# Substitutions in a nanobody against HapK

The target is the REDY-like protein HapK from Hyphomicrobiales.

Target sequence: MHKMYVMYNLKPGVTMEQYRLWSKEIDQRITPGQPGMIRFEIYEMLGSETGGEPFLQIVEDIEVEDFDAWMETTRQQGMAYVESTLPSLIDESSRKIMYGKRIVADLPHGSRPPVPSLGFK

Starting nanobody, numbered sequentially along the chain: QVQLVQSGGGLVQAGGSLRLSCAASVRLSNFLGMGWYRQAPGKQRELVADIFRKGLINYADSGKGRFTISRDNAKNTVYLQMNRLKPEDTAVYYCHAVIPSGGFQEAWGQGTQVTVSS

Modelled complex:
């Protein structure tokens, strides 16, 4: 099981409203149902810590069974259609794809109270 | 089964115009998206234009500003108007539709040759 992030800016002249419509009606209707997809969430980035524009306007928050198998799936049927429509909406030179594994902490359950005792009996 | 029947196409001189038509066997509202792809000899099939169920129109860069996609819901037909044609537009053009039923299904038209002579 792999975590993926796909990140990019919109193509000049494409509005976020146009992108949202495509995302809701095409991408999010097709992509979650494809083989090997576990979770697919799309985020419009609103800003940065410094108060300026975000580094990238869109972050796709994805979880797949296996990254290499998923990349192969992107050439098949429904994903090929999604991928064929995407270049007209985004700045391809800004597109970054990364994948990895979740770091899971082995934490004690119920071991730490969040607040000090008030001293009552 | 959904059928897409294409018409139009043929031979035209550079600078000319053609209109492609694609008639569907069902109402266009059944499709998530419908549009046109093309394939030149020795090249991969590429998007030309799409029109999505809610009216969003998407054009590939190669025909942007010269090509116009439209639909007539009463006739269950999608059109591609191609103006100022160039020899580089020579390809087989395919009508395509996507159905959001049972995951993913698609239908393809039979293909129409467009040849642009210099």
């Amino acid at each position: 099981m792999h975590k993926m992030y796909v990140m990019y800016n919109l193509k000049p002249g494409v509005t976020m409203e146009q992108y949202r419509l495509w995302s809701k009606e095409i991408d999010q209707r097709i992509t979650p149902g494809q083989p090997g997809m576990i979770r697919f969430e799309i985020y419009e980035m609103l800003g940065s810590e410094t108060g300026g524009e975000p580094f990238l306007q869109i972050v796709e928050d994805i979880e797949v069974e296996d990254f290499d198998a998923w990349m192969e799936t992107t050439r098949q049927q429904g994903m090929a259609y999604v991928e064929s429509t995407l270049p007209s909406l985004i700045d391809e030179s800004s597109r970054k794809i990364m994948y990895g594994k979740r770091i899971v902490a082995d934490l004690p359950h119920g071991s730490r109270p969040p607040v000090p005792s008030l001293g009552f009996k | 089964q959904v059928q897409l029947v294409q018409s139009g196409g043929g031979l035209v001189q550079a600078g000319g115009s053609l209109r492609l038509s694609c008639a569907a066997s069902v109402r266009l509202s059944n499709f998530l998206g419908m549009g046109w792809y093309r394939q030149a000899p020795g090249k991969q099939r590429e998007l030309v234009a799409d029109i999505f169920r809610k009216g969003l129109i998407n054009y590939a860069d190669s025909g942007k500003g010269r090509f116009t996609i439209s639909r007539d819901n009463a006739k269950n037909t999608v059109y591609l108007q191609m103006n100022r044609l160039k020899p580089e537009d020579t390809a087989v053009y395919y009508c395509h539709a996507v159905i959001p039923s049972g995951g993913f299904q698609e239908a393809w038209g039979q293909g129409t040759q467009v040849t642009v002579s210099s």

All structures and binding effects here are model predictions, and experiments might show something different.

## 1. F52H and L56S

Introduced into the binder, F52H and L56S lower the predicted affinity. In the parent sequence, the best design so far, these CDR2 residues lie against a target helix, F52 on W22 and I26, and L56 on Q18, L21 and W22. The variant cannot be placed reliably. Smaller, polar side chains probably cover this largely hydrophobic patch poorly, though neither substitution is tested alone.

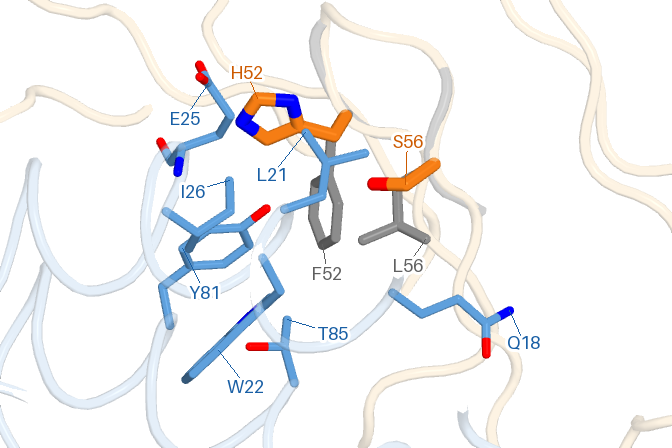
F52H and L56S overlaid on the parent's pose, with old side chains gray, new ones orange and target residues, including L21, W22 and I26, blue. Only one of the repeated predictions is pictured each time, with dashes for its possible hydrogen bonds; a bond that most other predictions lack is treated as absent in the text.

## 2. L56D

L56D weakens predicted affinity for the target. No dependable pose emerges, but a charged carboxylate is likely a poor replacement for leucine against target L21 and W22.

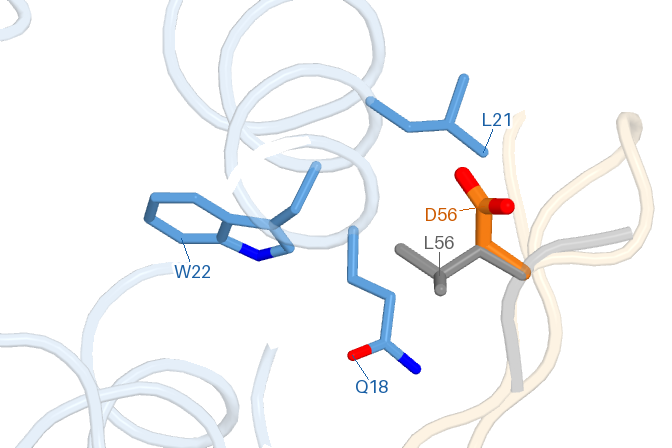
L56D overlaid on the parent's pose, beside target Q18, L21 and W22.

## 3. L56I

If you make L56I in this binder, predicted binding goes down. Isoleucine is about as hydrophobic as leucine but branches nearer the backbone, so shape may matter against target Q18, L21 and W22. Its own contacts are uncertain.

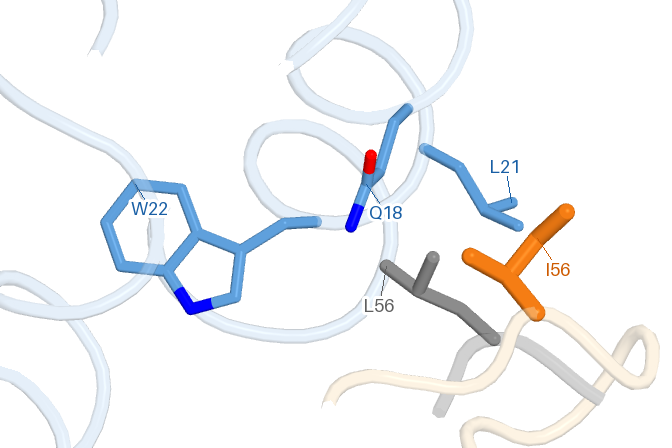
L56I beside target Q18, L21 and W22.

## 4. F52L, H96F and P100Y

Against the target, the variant with F52L, H96F and P100Y is predicted to outperform the parent sequence. Binder L52 still meets target W22 and I26, and F96, like the histidine before it, rests on target Y81. In CDR3, Y100 reaches target R29 and I30, where proline makes no lasting contact. The added surface may help, but the effects cannot be separated. All three substitutions carry forward.

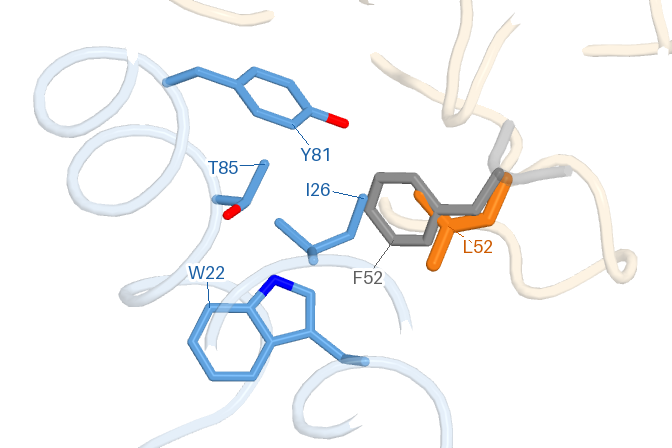
F52L among target W22, I26, Y81 and T85.

## 5. I99W and Y100L

The binder with I99W and Y100L is expected to bind far more avidly than the parent sequence. Position 99 has no steady target contact before or after, and L100 keeps target R29 while giving up I30. Binder L32, in CDR1, shifts from target I26 to I30. These contacts do not explain so large a gain. Both substitutions carry forward.

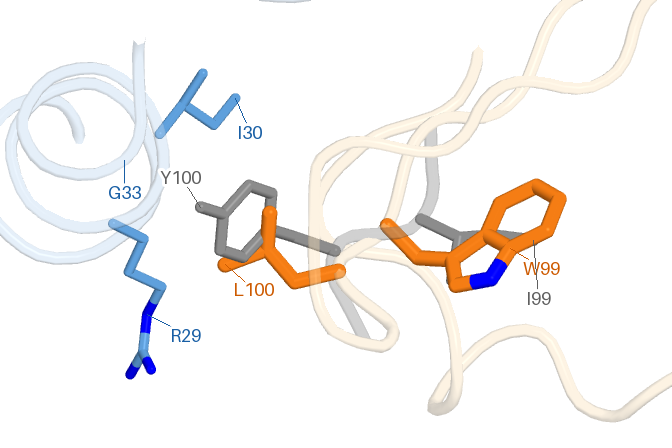
I99W and Y100L with target R29, I30 and G33.

## 6. D50L and F104W

On this prediction, D50L with F104W would make binding much weaker. In the parent sequence, D50 hydrogen-bonds to target Y81, while F104 nestles among target I30, Q77, G78 and Y81. Leucine cannot make that bond and tryptophan may be too bulky, but the variant has no trustworthy pose to check either idea.

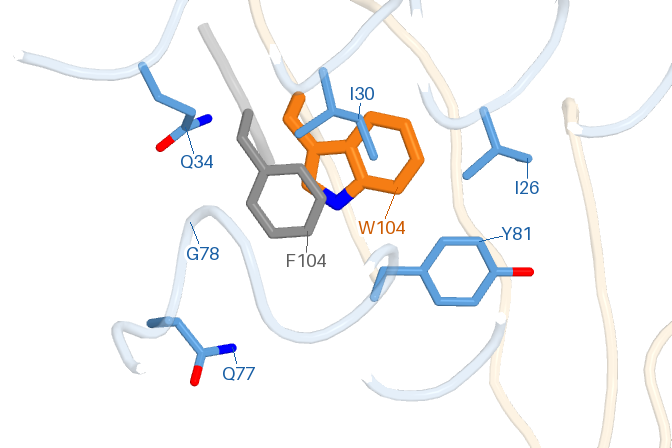
F104W among target I30, Q77, G78 and Y81.

## 7. K54R, L56I and N58F

Introduced together, K54R, L56I and N58F compromise the computed affinity. Binder R54 keeps the salt bridge to target E25 but loses L21, and I56 holds target L21 without Q18 or W22. F58 trades a hydrogen bond to target S88 for packing against W22, S88 and L89, and binder D50 gains packing on target Y81. The losses at 54 and 56 may outweigh these additions.

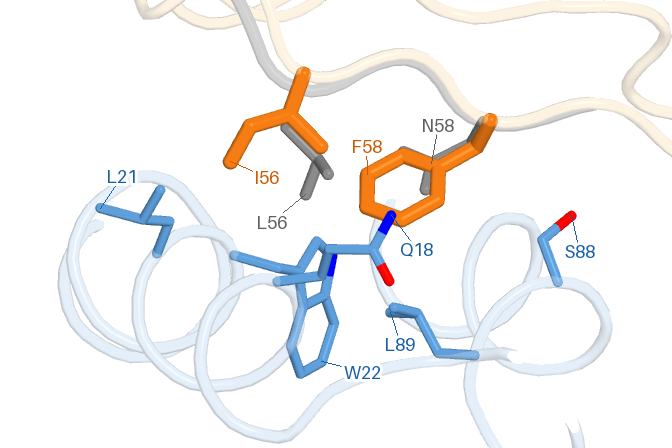
L56I and N58F with target Q18, L21, W22, S88 and L89.

## 8. L32K, L56W and F104H

The combination of L32K, L56W and F104H greatly weakens predicted affinity. Three hydrophobic contacts change at once, and the binder's placement becomes uncertain. Binder L32 ordinarily lies on target R29 and I30, so lysine could be repelled by the arginine. W56 may crowd target L21 and W22, and H104 offers less nonpolar surface to target I30 and Y81.

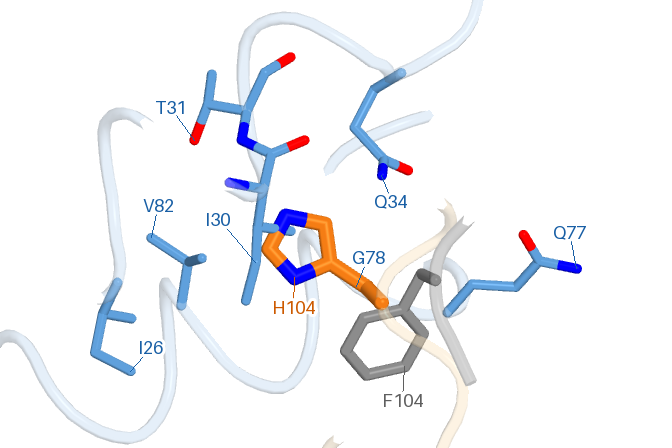
F104H overlaid on the parent's pose, near target I26, I30, Q77 and G78.

## 9. Y59L and L100W

If you make Y59L and L100W, modelled binding falls. Either residue at binder position 59 only grazes target S88. W100 contacts target I30 as well as R29, and binder D50 and N58 gain packing on target Y81 and T85, respectively. The extra contacts leave the decline unexplained.

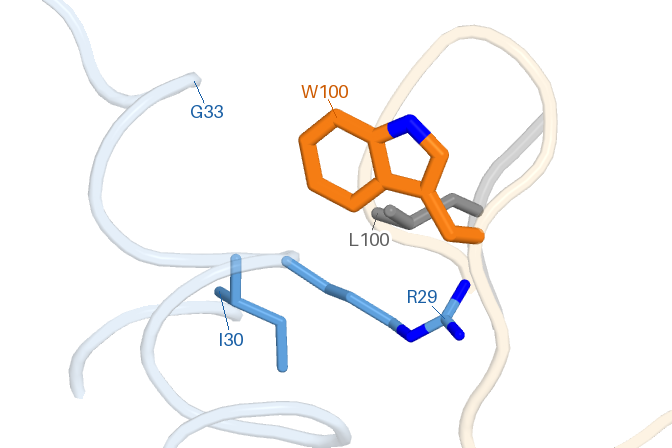
L100W beside target R29, I30 and G33.

## 10. N58L

The N58L variant performs better than the parent sequence in the prediction. Asparagine's hydrogen bond to target S88 gives way to leucine packing across T85, S88 and L89 on a target helix. The backbone of binder Y59 now bonds to S88, and binder D50 packs against target Y81. Leucine appears to bury more surface while leaving the serine a polar partner. N58L carries forward.

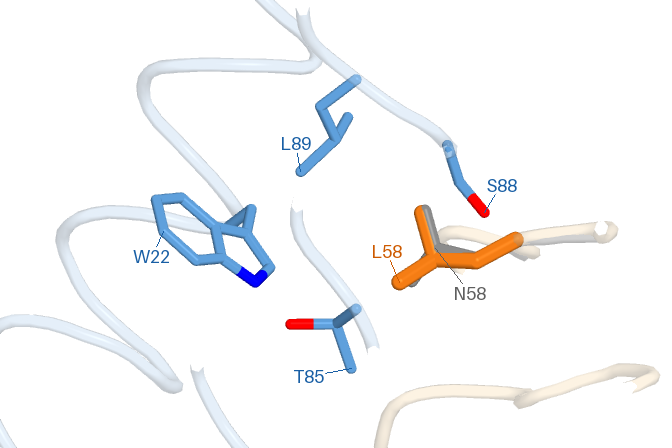
N58L among target W22, T85, S88 and L89.

## 11. D50Y

The binder with D50Y is expected to bind less avidly than the parent sequence. Tyrosine leaves target Y81 to touch T85 and hydrogen-bond to S88, while binder L58 and Y59 both lose their hold on that serine. The large ring seems to gain its contacts at its neighbours' expense.

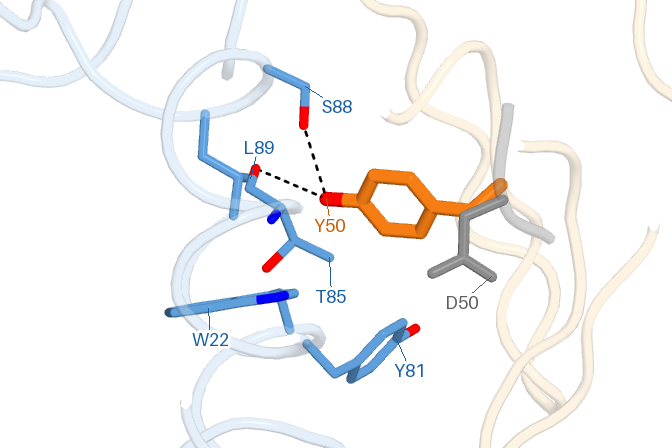
D50Y with target Y81, T85 and S88.

## 12. L52F and V98M

On this prediction, L52F with V98M would make binding weaker. Binder F52 meets target W22 and I26 just as leucine does. M98 keeps target Y81 and adds I30, but binder L32 loses target R29 and I30, and binder L47 loses target S84. Extra bulk may be easing the surrounding surfaces apart.

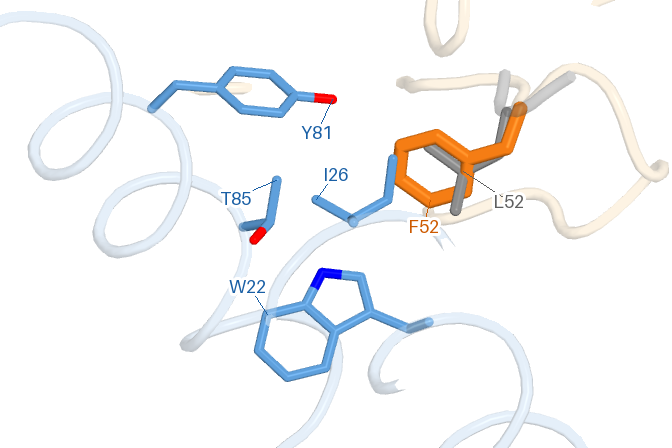
L52F among target W22, I26, Y81 and T85.

## 13. L100M

Introduced into the binder, L100M roughly conserves the predicted affinity. Methionine leans on target I30 instead of R29, apparently an even trade between similar nonpolar side chains. The parent sequence keeps L100.

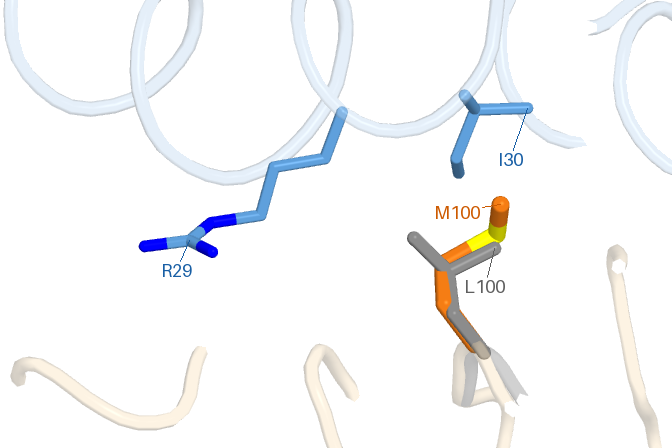
L100M beside target R29 and I30.

## 14. D50V

D50V reduces the computed affinity for the target. Valine only brushes target Y81 and T85, and its side chain cannot hydrogen-bond. Binder L58 and Y59 lose target S88, and binder L32 loses target I30. Both smaller and larger replacements having fared worse, aspartate's bond to Y81 probably helps seat the binder.

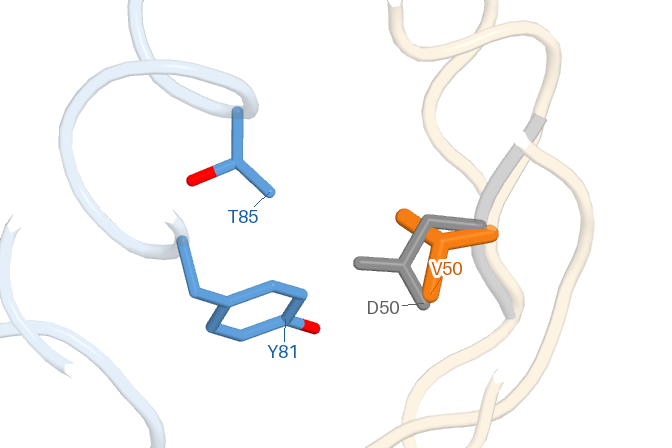
D50V beside target Y81 and T85.

## 15. L52I, L58N and F96H

If you make L52I, L58N and F96H, predicted binding drops. Binder I52 keeps target I26 but exchanges W22 for L21, and H96 stays on target Y81. N58 bonds to target S88 but no longer covers T85 or L89, and binder Y59 loses its backbone bond. Reversing the substitution from design 10 plausibly accounts for some of the loss.

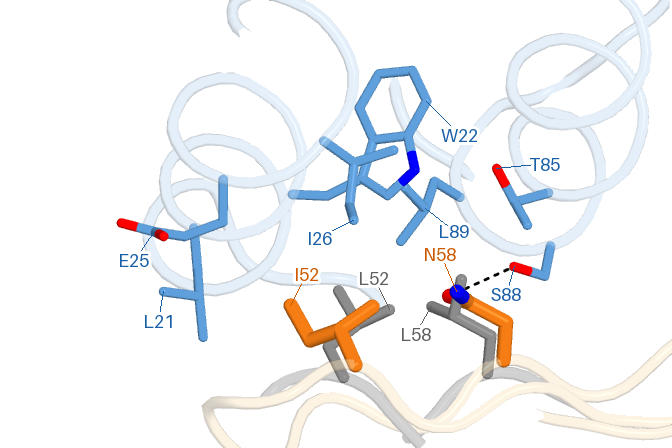
L52I and L58N with target L21, W22, I26, T85, S88 and L89.

## 16. L52F, K54A and L58N

Against the target, the variant with L52F, K54A and L58N is predicted to perform far worse than the parent sequence. Binder F52 adds target T85, while N58 again gives up leucine's packing and binder Y59 loses its bond. A54 still touches target L21 but cannot pair with E25. The missing salt bridge may deepen the loss, although K54A is not tested alone.

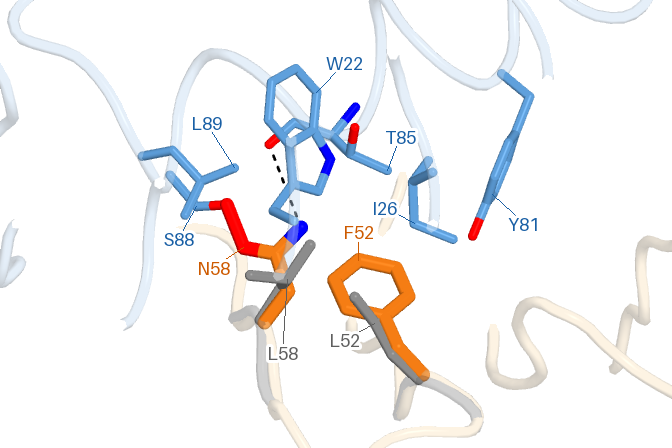
L52F and L58N with target W22, I26, T85, S88 and L89.

## 17. V98W

The binder with V98W is expected to hold the target less tightly than the parent sequence does. Valine touches only target Y81, whereas tryptophan also hydrogen-bonds to it and reaches I26 and I30. However, binder L32, L52 and R53 lose their respective contacts with target I30, W22 and E25, the last a salt bridge. As in design 12, a larger residue here seems to displace other contacts.

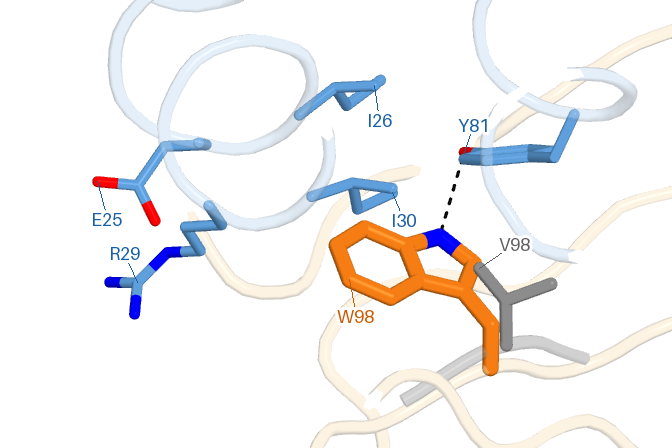
V98W among target E25, I26, I30 and Y81.

## 18. L56Y, L58K and F96L

On this prediction, L56Y, L58K and F96L would make binding much weaker. Binder Y56 swaps target W22 for L89. K58 keeps leucine's partners and adds target W22, bringing a charge to a largely nonpolar patch, probably at a cost. L96 remains on target Y81, but binder D50 loses its packing there, and framework L47 parts from target S84 and T85. No single substitution can be blamed.

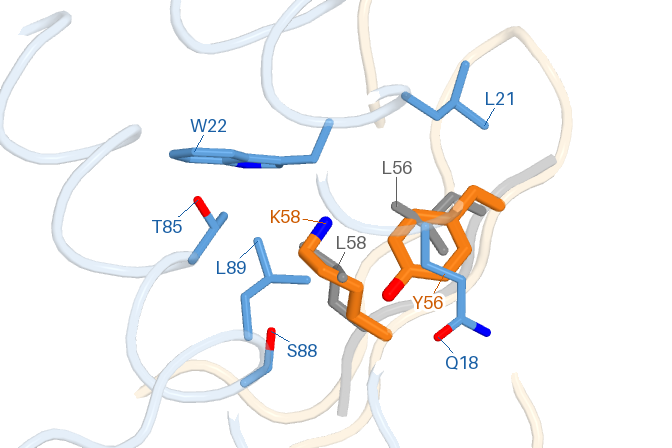
L56Y and L58K with target Q18, L21, W22, T85, S88 and L89.

## What the predictions favor

Design 10 is the best overall, with far stronger predicted binding than the start and a confidently modelled interface. It carries F52L, N58L, H96F, I99W and P100L.

Its sequence: QVQLVQSGGGLVQAGGSLRLSCAASVRLSNFLGMGWYRQAPGKQRELVADILRKGLILYADSGKGRFTISRDNAKNTVYLQMNRLKPEDTAVYYCFAVWLSGGFQEAWGQGTQVTVSS

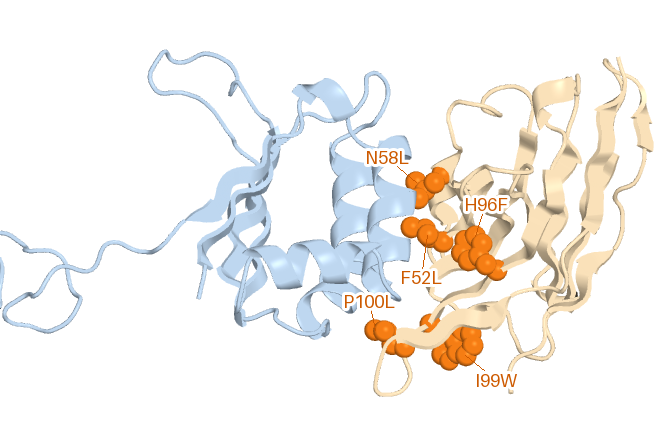
The whole final complex, with the target pale blue, the binder pale orange and side chains that differ from the start as orange spheres.

The predictions favor moderately sized hydrophobic side chains against HapK's helices. In CDR2, that means leucine at 52 for target W22 and I26, at 56 for target Q18, L21 and W22, and at 58 for target T85, S88 and L89. Binder F96, a compact V98 and F104 gather around target Y81, while binder L32 and L100 cover the area of target R29 and I30. Methionine serves about as well at 100. Binder W99 accompanies a large predicted gain, but its role is unresolved.

Polar residues are favored where they have partners: binder D50 with target Y81, and binder R53 and K54 with target E25. The predictions argue against removing those pairs, placing charges at 56 or 58, or adding bulk at 50 or 98, where a side chain can win new contacts while its neighbours lose theirs.